The starting design was a 66-residue helical minibinder that lay across the β-strands of its target, a DUF6385 domain-containing protein from Bacillales.

Target: MLGATITTGTLSSVTAISQKSFLEQETLGITTADALTPLSPVTTSILGLYSFFVYNSGTNPVNTQVEVSADGTHYFVDTISIDPLAAGSVDVLVPARFLKYTRLSYSSTTPGSPSTIDVIVNAQGT

Starting binder: SSFEERFRIFKKAQEAVMEFMEEMRRGGRPSRKKGEEFVRKNYPEYADDPEFWRMFFKMLDKLLRQ

Predicted starting complex, target first:
């Protein structure tokens, strides 16, 4: 069974649409904070292409990174966006490693200057 | 572009990567160059879109390392 994920902000949904697609989850309208903040993890024990699409709809830059965990408690950084995600821009982060759990974490690049982001995670079988 | 258009571009780039990799399973070694040729042949409407290419290669490059 493909999983569902709990979100912050605006309601998200999980959809499996194609023969090879088995996960799509949205977390819309996230307000960023200065502290590094994780989204709820997705279970990534099924091999596939997992991609985090991030849209910065706010007015300030945002740092993003992908973290992975074998146990759901201890997370290690897998992929960091080299440049902050500028206002109005999109990025895609793709994990290099597969452990049981994967999550996106974000922070405001400029202290005290929050932004708004939308995050969609999508997975397709290989 | 609106969020919806940007997301549609992402979904098309992901679709293109997965179709390319499936074609490569039939006999060949995937590469960035072959991926470019695949996109120009099968997704020509995106061949002049820098955002499509950026997303396409972010996904493809990870698959090529596996």
């Amino acid at each position: 069974m493909l999983g569902a994920t709990i979100t912050t902000g605006t309601l998200s949904s999980v959809t499996a649409i194609s023969q090879k697609s088995f996960l799509e989850q949205e977390t819309l309208g996230i307000t960023t904070a200065d502290a590094l903040t994780p989204l709820s993890p997705v279970t990534t024990s099924i091999l596939g292409l997992y991609s985090f699409f991030v849209y910065n709809s706010g007015t300030n830059p945002v740092n993003t990174q992908v973290e992975v965990s074998a146990d759901g408690t201890h997370y290690f950084v897998d992929t960091i966006s080299i440049d902050p995600l500028a206002a109005g821009s999109v990025d895609v982060l793709v994990p290099a490693r597969f452990l049981k759990y994967t999550r996106l974490s974000y922070s405001s690049t400029t202290p005290g200057s929050p932004s708004t982001i939308d995050v969609i995670v999508n997975a397709q079988g290989t | 572009s609106s969020f919806e258009e940007r997301f549609r571009i992402f979904k098309k780039a992901q679709e293109a990567v997965m179709e390319f990799m499936e074609e490569m399973r039939r006999g060949g070694r995937p590469s960035r160059k072959k991926g470019e040729e695949f996109v120009r042949k099968n997704y020509p409407e995106y061949a002049d879109d820098p955002e499509f290419w950026r997303m396409f290669f972010k996904m493809l490059d990870k698959l090529l390392r596996q």

The binder's first helix set Phe3, Phe7 and Phe10 around target Phe53, while its Gln14 hydrogen-bonded to target Asn122 and Gln124. The third helix covered target Leu49, Val90, Val92 and Val94 and formed salt bridges with target Asp91. However plausible, all structures and binding effects described here are predictions, not measurements.

Each step modified the best design so far, the incumbent, and was compared with it. Substitutions always refer to the binder.

## Step 1: p.Phe3Trp

Carrying p.Phe3Trp, the binder was predicted to attach less firmly. Phenylalanine had touched target Phe53, Tyr55, Asp118 and Ile120, whereas tryptophan kept only Tyr55 and Ile120, suggesting that the larger ring fitted poorly. The hydrogen bonds of binder Gln14 also rearranged. The starting design remained the incumbent.

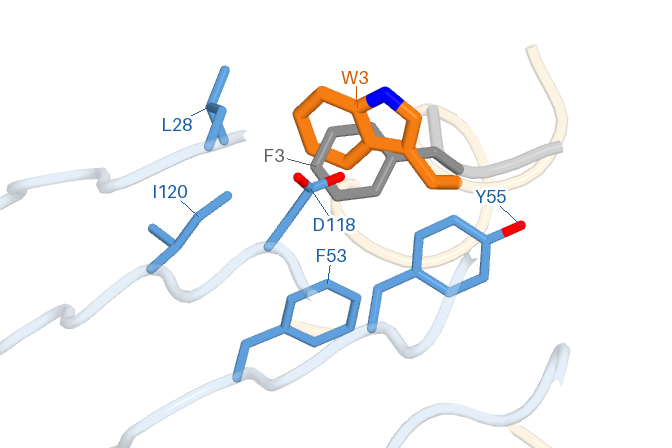
Binder p.Phe3Trp near target Phe53, Tyr55 and Ile120, with the old side chain gray, the new one orange and target residues blue. In every panel, a dashed line is a polar contact in that particular model; only those that persist from model to model count as bonds in the text.

## Step 2: p.Met18Val

Computed binding for p.Met18Val was essentially unaltered. The shorter first-helix side chain retained target Gln124 but no longer reached target Thr126. New contacts, including a salt bridge from binder Glu19 to target Lys20, may have compensated. Methionine stayed.

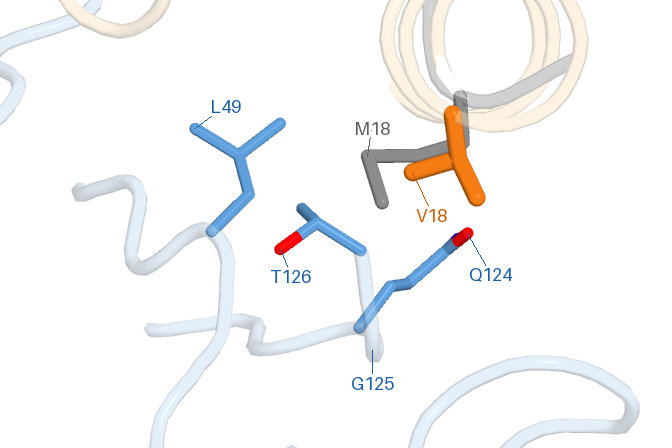
Binder p.Met18Val beside target Gln124 and Thr126.

## Step 3: p.Arg6Lys, p.Lys11Phe, p.Lys62Asn

In the variant with p.Arg6Lys, p.Lys11Phe and p.Lys62Asn, the binder's predicted hold was far weaker. Binder Arg6 and Lys62 had hydrogen-bonded to the target backbone at Gly88 and Val94, respectively, while binder Lys11 only grazed the surface. The variant could not be placed reliably, leaving the cause unresolved, and was discarded.

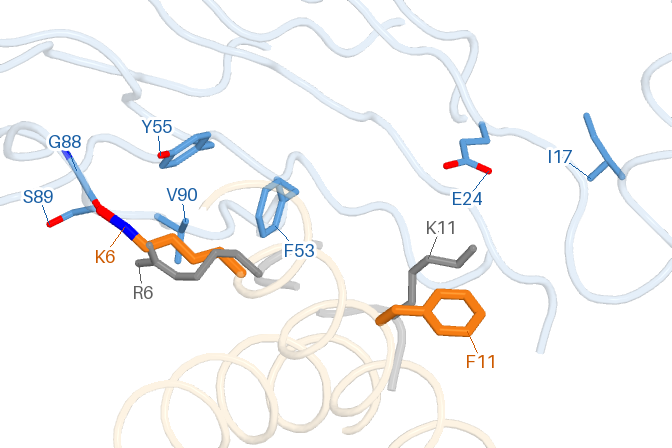
Binder p.Arg6Lys and p.Lys11Phe with target Glu24, Gly88 and Val90.

## Step 4: p.Phe3Trp, p.Met55Phe, p.Met59Glu

With p.Phe3Trp, p.Met55Phe and p.Met59Glu, the binder was expected to attach far less firmly, and no dependable pose emerged. The third-helix methionines had covered target Val90, Val92 and Leu49. A rigid ring and a charge on this nonpolar surface may have compounded the cost of tryptophan. The incumbent stood.

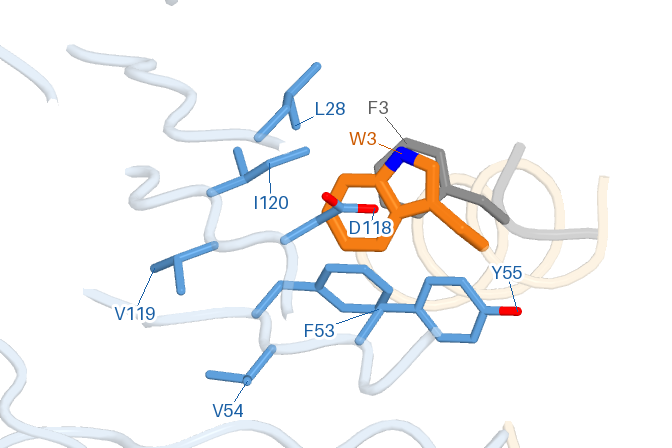
Binder p.Phe3Trp, with the variant laid onto the earlier design's pose, near target Phe53, Tyr55 and Ile120.

## Step 5: p.Lys62Ala

Much tighter binding was computed for p.Lys62Ala. Near the end of the third helix, lysine had touched target Val94 and Ala96 and hydrogen-bonded to the Val94 backbone. Alanine simply rested against Val94. The contacts alone did not explain the gain, though confining a flexible, charged chain there may have cost more than its hydrogen bond repaid. This variant became the incumbent.

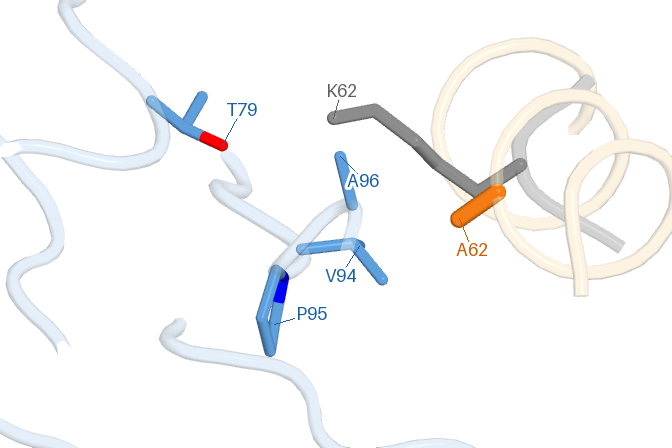
Binder p.Lys62Ala beside target Val94, Pro95 and Ala96.

## Step 6: p.Phe10Leu, p.Glu51Gly, p.Lys58Arg

After p.Phe10Leu, p.Glu51Gly and p.Lys58Arg, the modelled hold was far weaker, with no trustworthy placement. Binder Phe10 had lain against target Ser51, Phe53 and Val92, while binder Glu51 touched target Val90 and binder Lys58 paired with target Asp91. Removing a central ring or loosening a helix with glycine could each have hurt. None was kept.

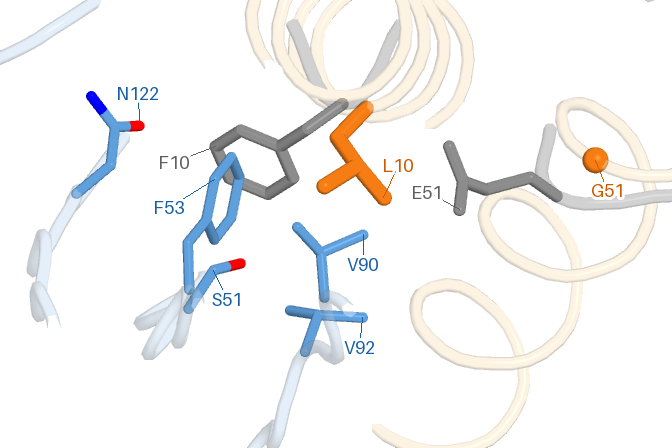
Binder p.Phe10Leu and p.Glu51Gly with target Phe53, Val90 and Val92.

## Step 7: p.Arg6Asn, p.Lys11Thr, p.Gln66Val

Carrying p.Arg6Asn, p.Lys11Thr and p.Gln66Val, the binder was predicted to attach much less firmly. Binder Asn6 touched target Phe53 and Val90 but lacked arginine's backbone bond, and threonine stayed peripheral. The terminal valine lost glutamine's contact with target Phe98, and binder Gln14 lost its hydrogen bonds. These costs could not be separated, and the incumbent remained.

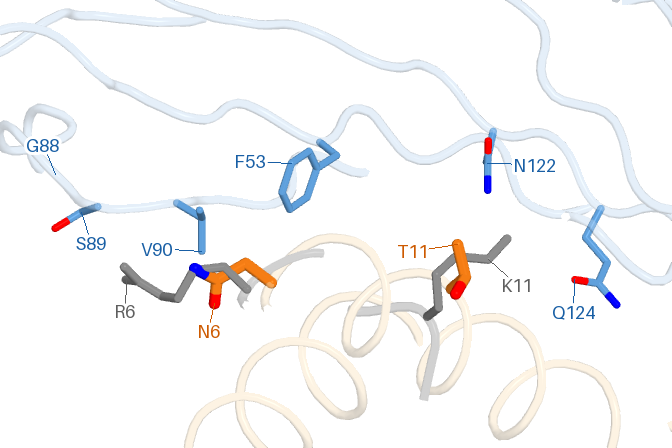
Binder p.Arg6Asn and p.Lys11Thr with target Gly88, Val90 and Asn122.

## Step 8: p.Glu51Met, p.Met59Tyr

Computed binding for p.Glu51Met with p.Met59Tyr was far weaker. Binder position 51 still met target Val90. Tyrosine kept methionine's contact with target Leu49, added target Val92 and Val94, and hydrogen-bonded to target Ser51. These richer contacts did not account for the loss, although the bulky ring may have strained the fit. Both substitutions were dropped.

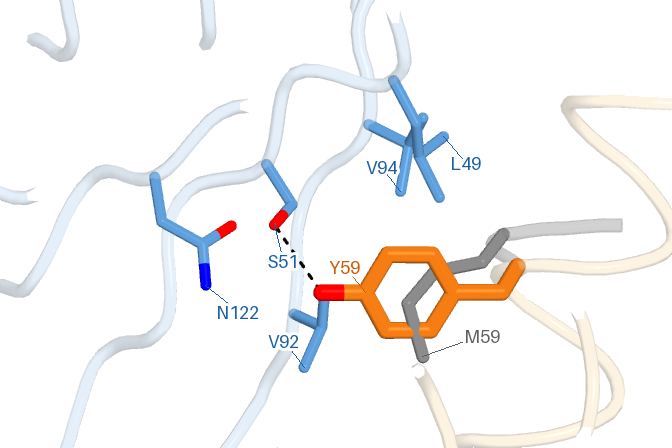
Binder p.Met59Tyr among target Leu49, Ser51, Val92 and Val94.

## Step 9: p.Phe10Met, p.Gln14Met, p.Arg65Ser

In the variant with p.Phe10Met, p.Gln14Met and p.Arg65Ser, the predicted hold was much weaker. Binder Met10 retained only target Phe53, binder Met14 traded hydrogen bonds for broader packing, and serine barely reached target Ala96, where arginine had rested. Lost aromatic coverage and lost polar pairing were both plausible causes. The incumbent stood.

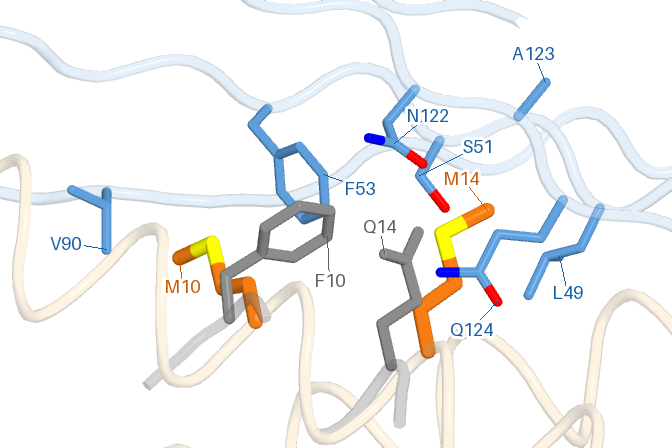
Binder p.Gln14Met and p.Phe10Met with target Phe53, Asn122 and Gln124.

## Step 10: p.Arg6Asp

With p.Arg6Asp, the binder was expected to attach far less firmly. Aspartate still touched target Val90 but lost the bond to target Gly88, and binder Glu51 and Met55 slipped off that valine. A short acidic side chain cannot normally donate a hydrogen bond to a backbone carbonyl, and it probably offered too little packing in exchange. Arginine stayed.

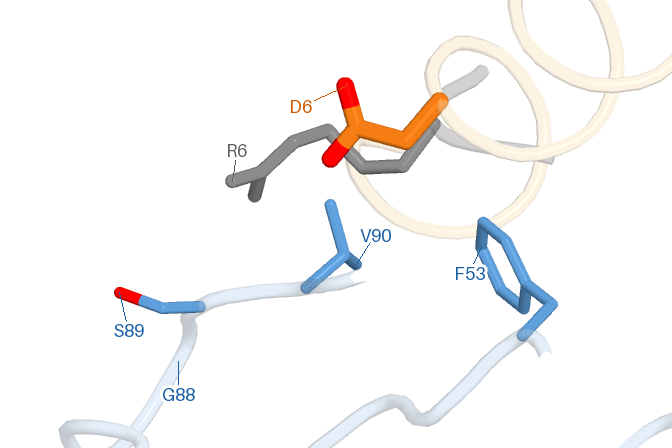
Binder p.Arg6Asp near target Phe53, Gly88 and Val90.

## Step 11: p.Lys11Arg

Binding was computed to be about the same for p.Lys11Arg. Lysine had only brushed target Asn122 and Gln124, whereas arginine formed a salt bridge with target Glu24. Competition from water at the interface edge may have left that pairing worth little. The substitution was not adopted.

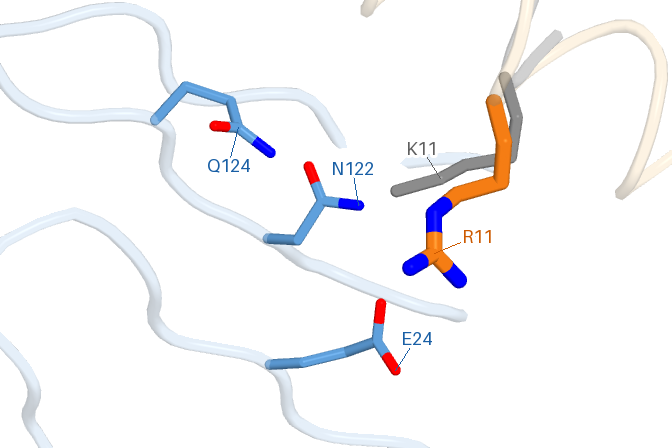
Binder p.Lys11Arg with target Glu24, Asn122 and Gln124.

## Step 12: p.Phe3Trp, p.Leu63Met

After p.Phe3Trp and p.Leu63Met, the modelled hold was far weaker. Methionine preserved leucine's third-helix contact with target Leu49. Tryptophan gained a hydrogen bond to target Asp118 but again missed target Phe53, and binder Gln14 lost its hydrogen bonds. The resemblance to step 1 suggested that the large ring unsettled the first helix. Neither was kept.

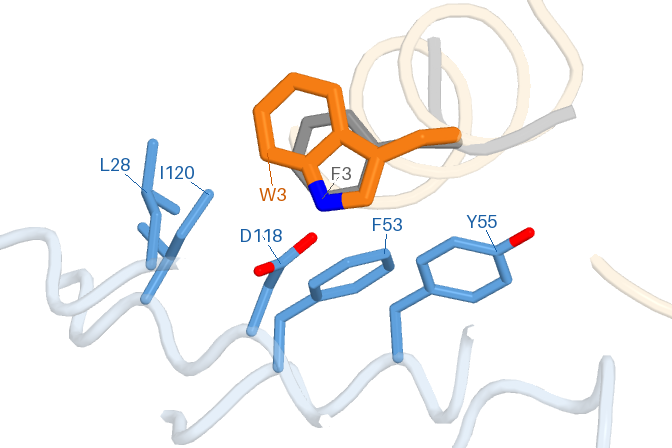
Binder p.Phe3Trp beside target Phe53, Tyr55 and Asp118.

## Step 13: p.Glu51Ile

Carrying p.Glu51Ile, the binder was predicted to attach less firmly. Glutamate had leaned on target Val90, which isoleucine scarcely reached. Although more hydrophobic, isoleucine branches next to the backbone, which may have restricted its reach from the helix. The incumbent remained.

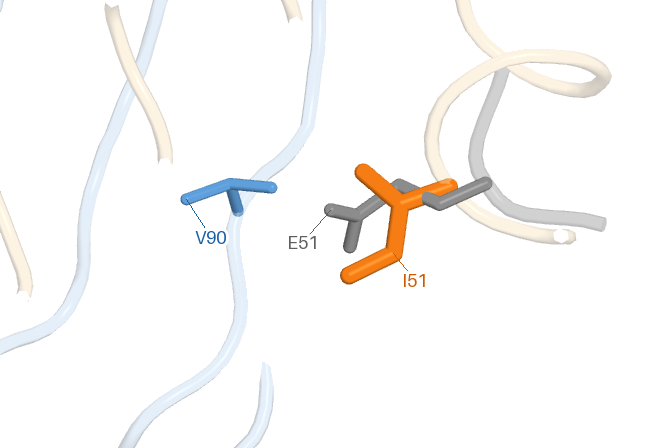
Binder p.Glu51Ile beside target Val90.

## Step 14: p.Phe3Met, p.Lys11Leu

Tighter binding was computed for p.Phe3Met with p.Lys11Leu. Methionine kept target Tyr55, Ile120 and, unlike tryptophan, Phe53, which binder Arg6 now touched too. Leucine only skimmed target Asn122. Methionine's flexibility or leucine's preference for helices could have helped, but neither was tested alone. Both entered the incumbent.

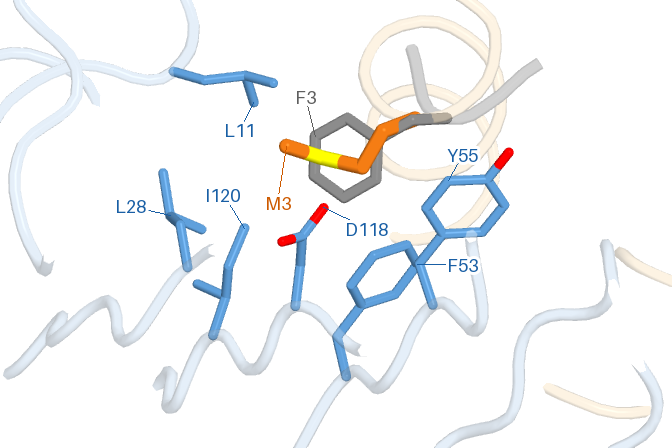
Binder p.Phe3Met among target Phe53, Tyr55 and Ile120.

## Step 15: p.Arg6Tyr, p.Gln14Met

In the variant with p.Arg6Tyr and p.Gln14Met, the predicted hold was weaker. Tyrosine exchanged the bond to target Gly88 for contact with target Tyr55. Methionine spread over target Leu49, Asn122, Ala123 and Gln124 without glutamine's hydrogen bonds, perhaps covering polar groups while leaving them unpaired. The pair was set aside.

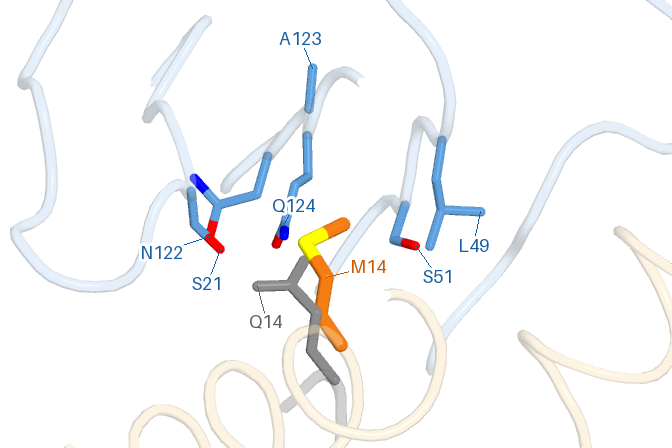
Binder p.Gln14Met near target Leu49, Asn122 and Gln124.

## Step 16: p.Arg6Tyr, p.Phe7Tyr, p.Glu51Leu

With p.Arg6Tyr, p.Phe7Tyr and p.Glu51Leu, the binder was expected to attach more firmly. Binder Tyr6 again lay against target Phe53, Tyr55 and Val90, so arginine's backbone bond appeared replaceable. Binder Tyr7 preserved phenylalanine's contacts with target Phe53 and Ile120 while adding hydrogen bonds to target Glu24 and Asn122. Leucine maintained contact with target Val90. Adding polar bonds without sacrificing packing was a plausible benefit, though no substitution was isolated. All three were kept.

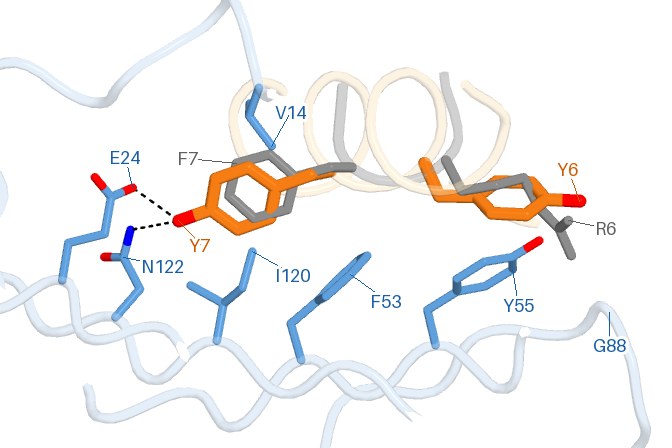
Binder p.Phe7Tyr and p.Arg6Tyr with target Glu24, Phe53, Tyr55 and Asn122.

## What the predictions favored

The best design combined p.Phe3Met, p.Arg6Tyr, p.Phe7Tyr, p.Lys11Leu, p.Glu51Leu and p.Lys62Ala. Its interface was modelled with confidence, and its predicted binding was far better than the starting design's.

Final binder: SSMEEYYRIFLKAQEAVMEFMEEMRRGGRPSRKKGEEFVRKNYPEYADDPLFWRMFFKMLDALLRQ

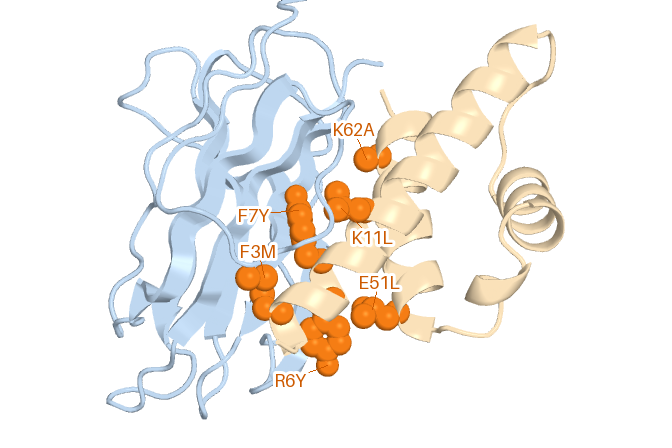
The final complex, with the target pale blue, the binder pale orange and side chains that differ from the start as orange spheres.

On the binder's first helix, the predictions favored a nonpolar cluster around target Phe53, with flexible methionine at position 3 and aromatic rings at 6, 7 and 10. Beside it, binder Tyr7 and Gln14 supplied hydrogen-bond partners for target Glu24, Asn122 and Gln124. Binder positions 11 and 18 tolerated modest changes, with Leu11 finally resting against target Ala16 and Ile17.

On the third helix, they favored leucine or methionine at 51, 55, 59 and 63 over target Val90, Val92 and Leu49, with positive charges retained at binder positions 54 and 58 opposite target Asp91. The clearest single gain came from a small side chain, alanine, at binder position 62.

The predictions argued against tryptophan at binder position 3, aspartate at 6 and isoleucine at 51. Less directly, they discouraged combinations that removed binder Phe10 or Gln14, or put charge or bulk at 59, even where the result made more contacts.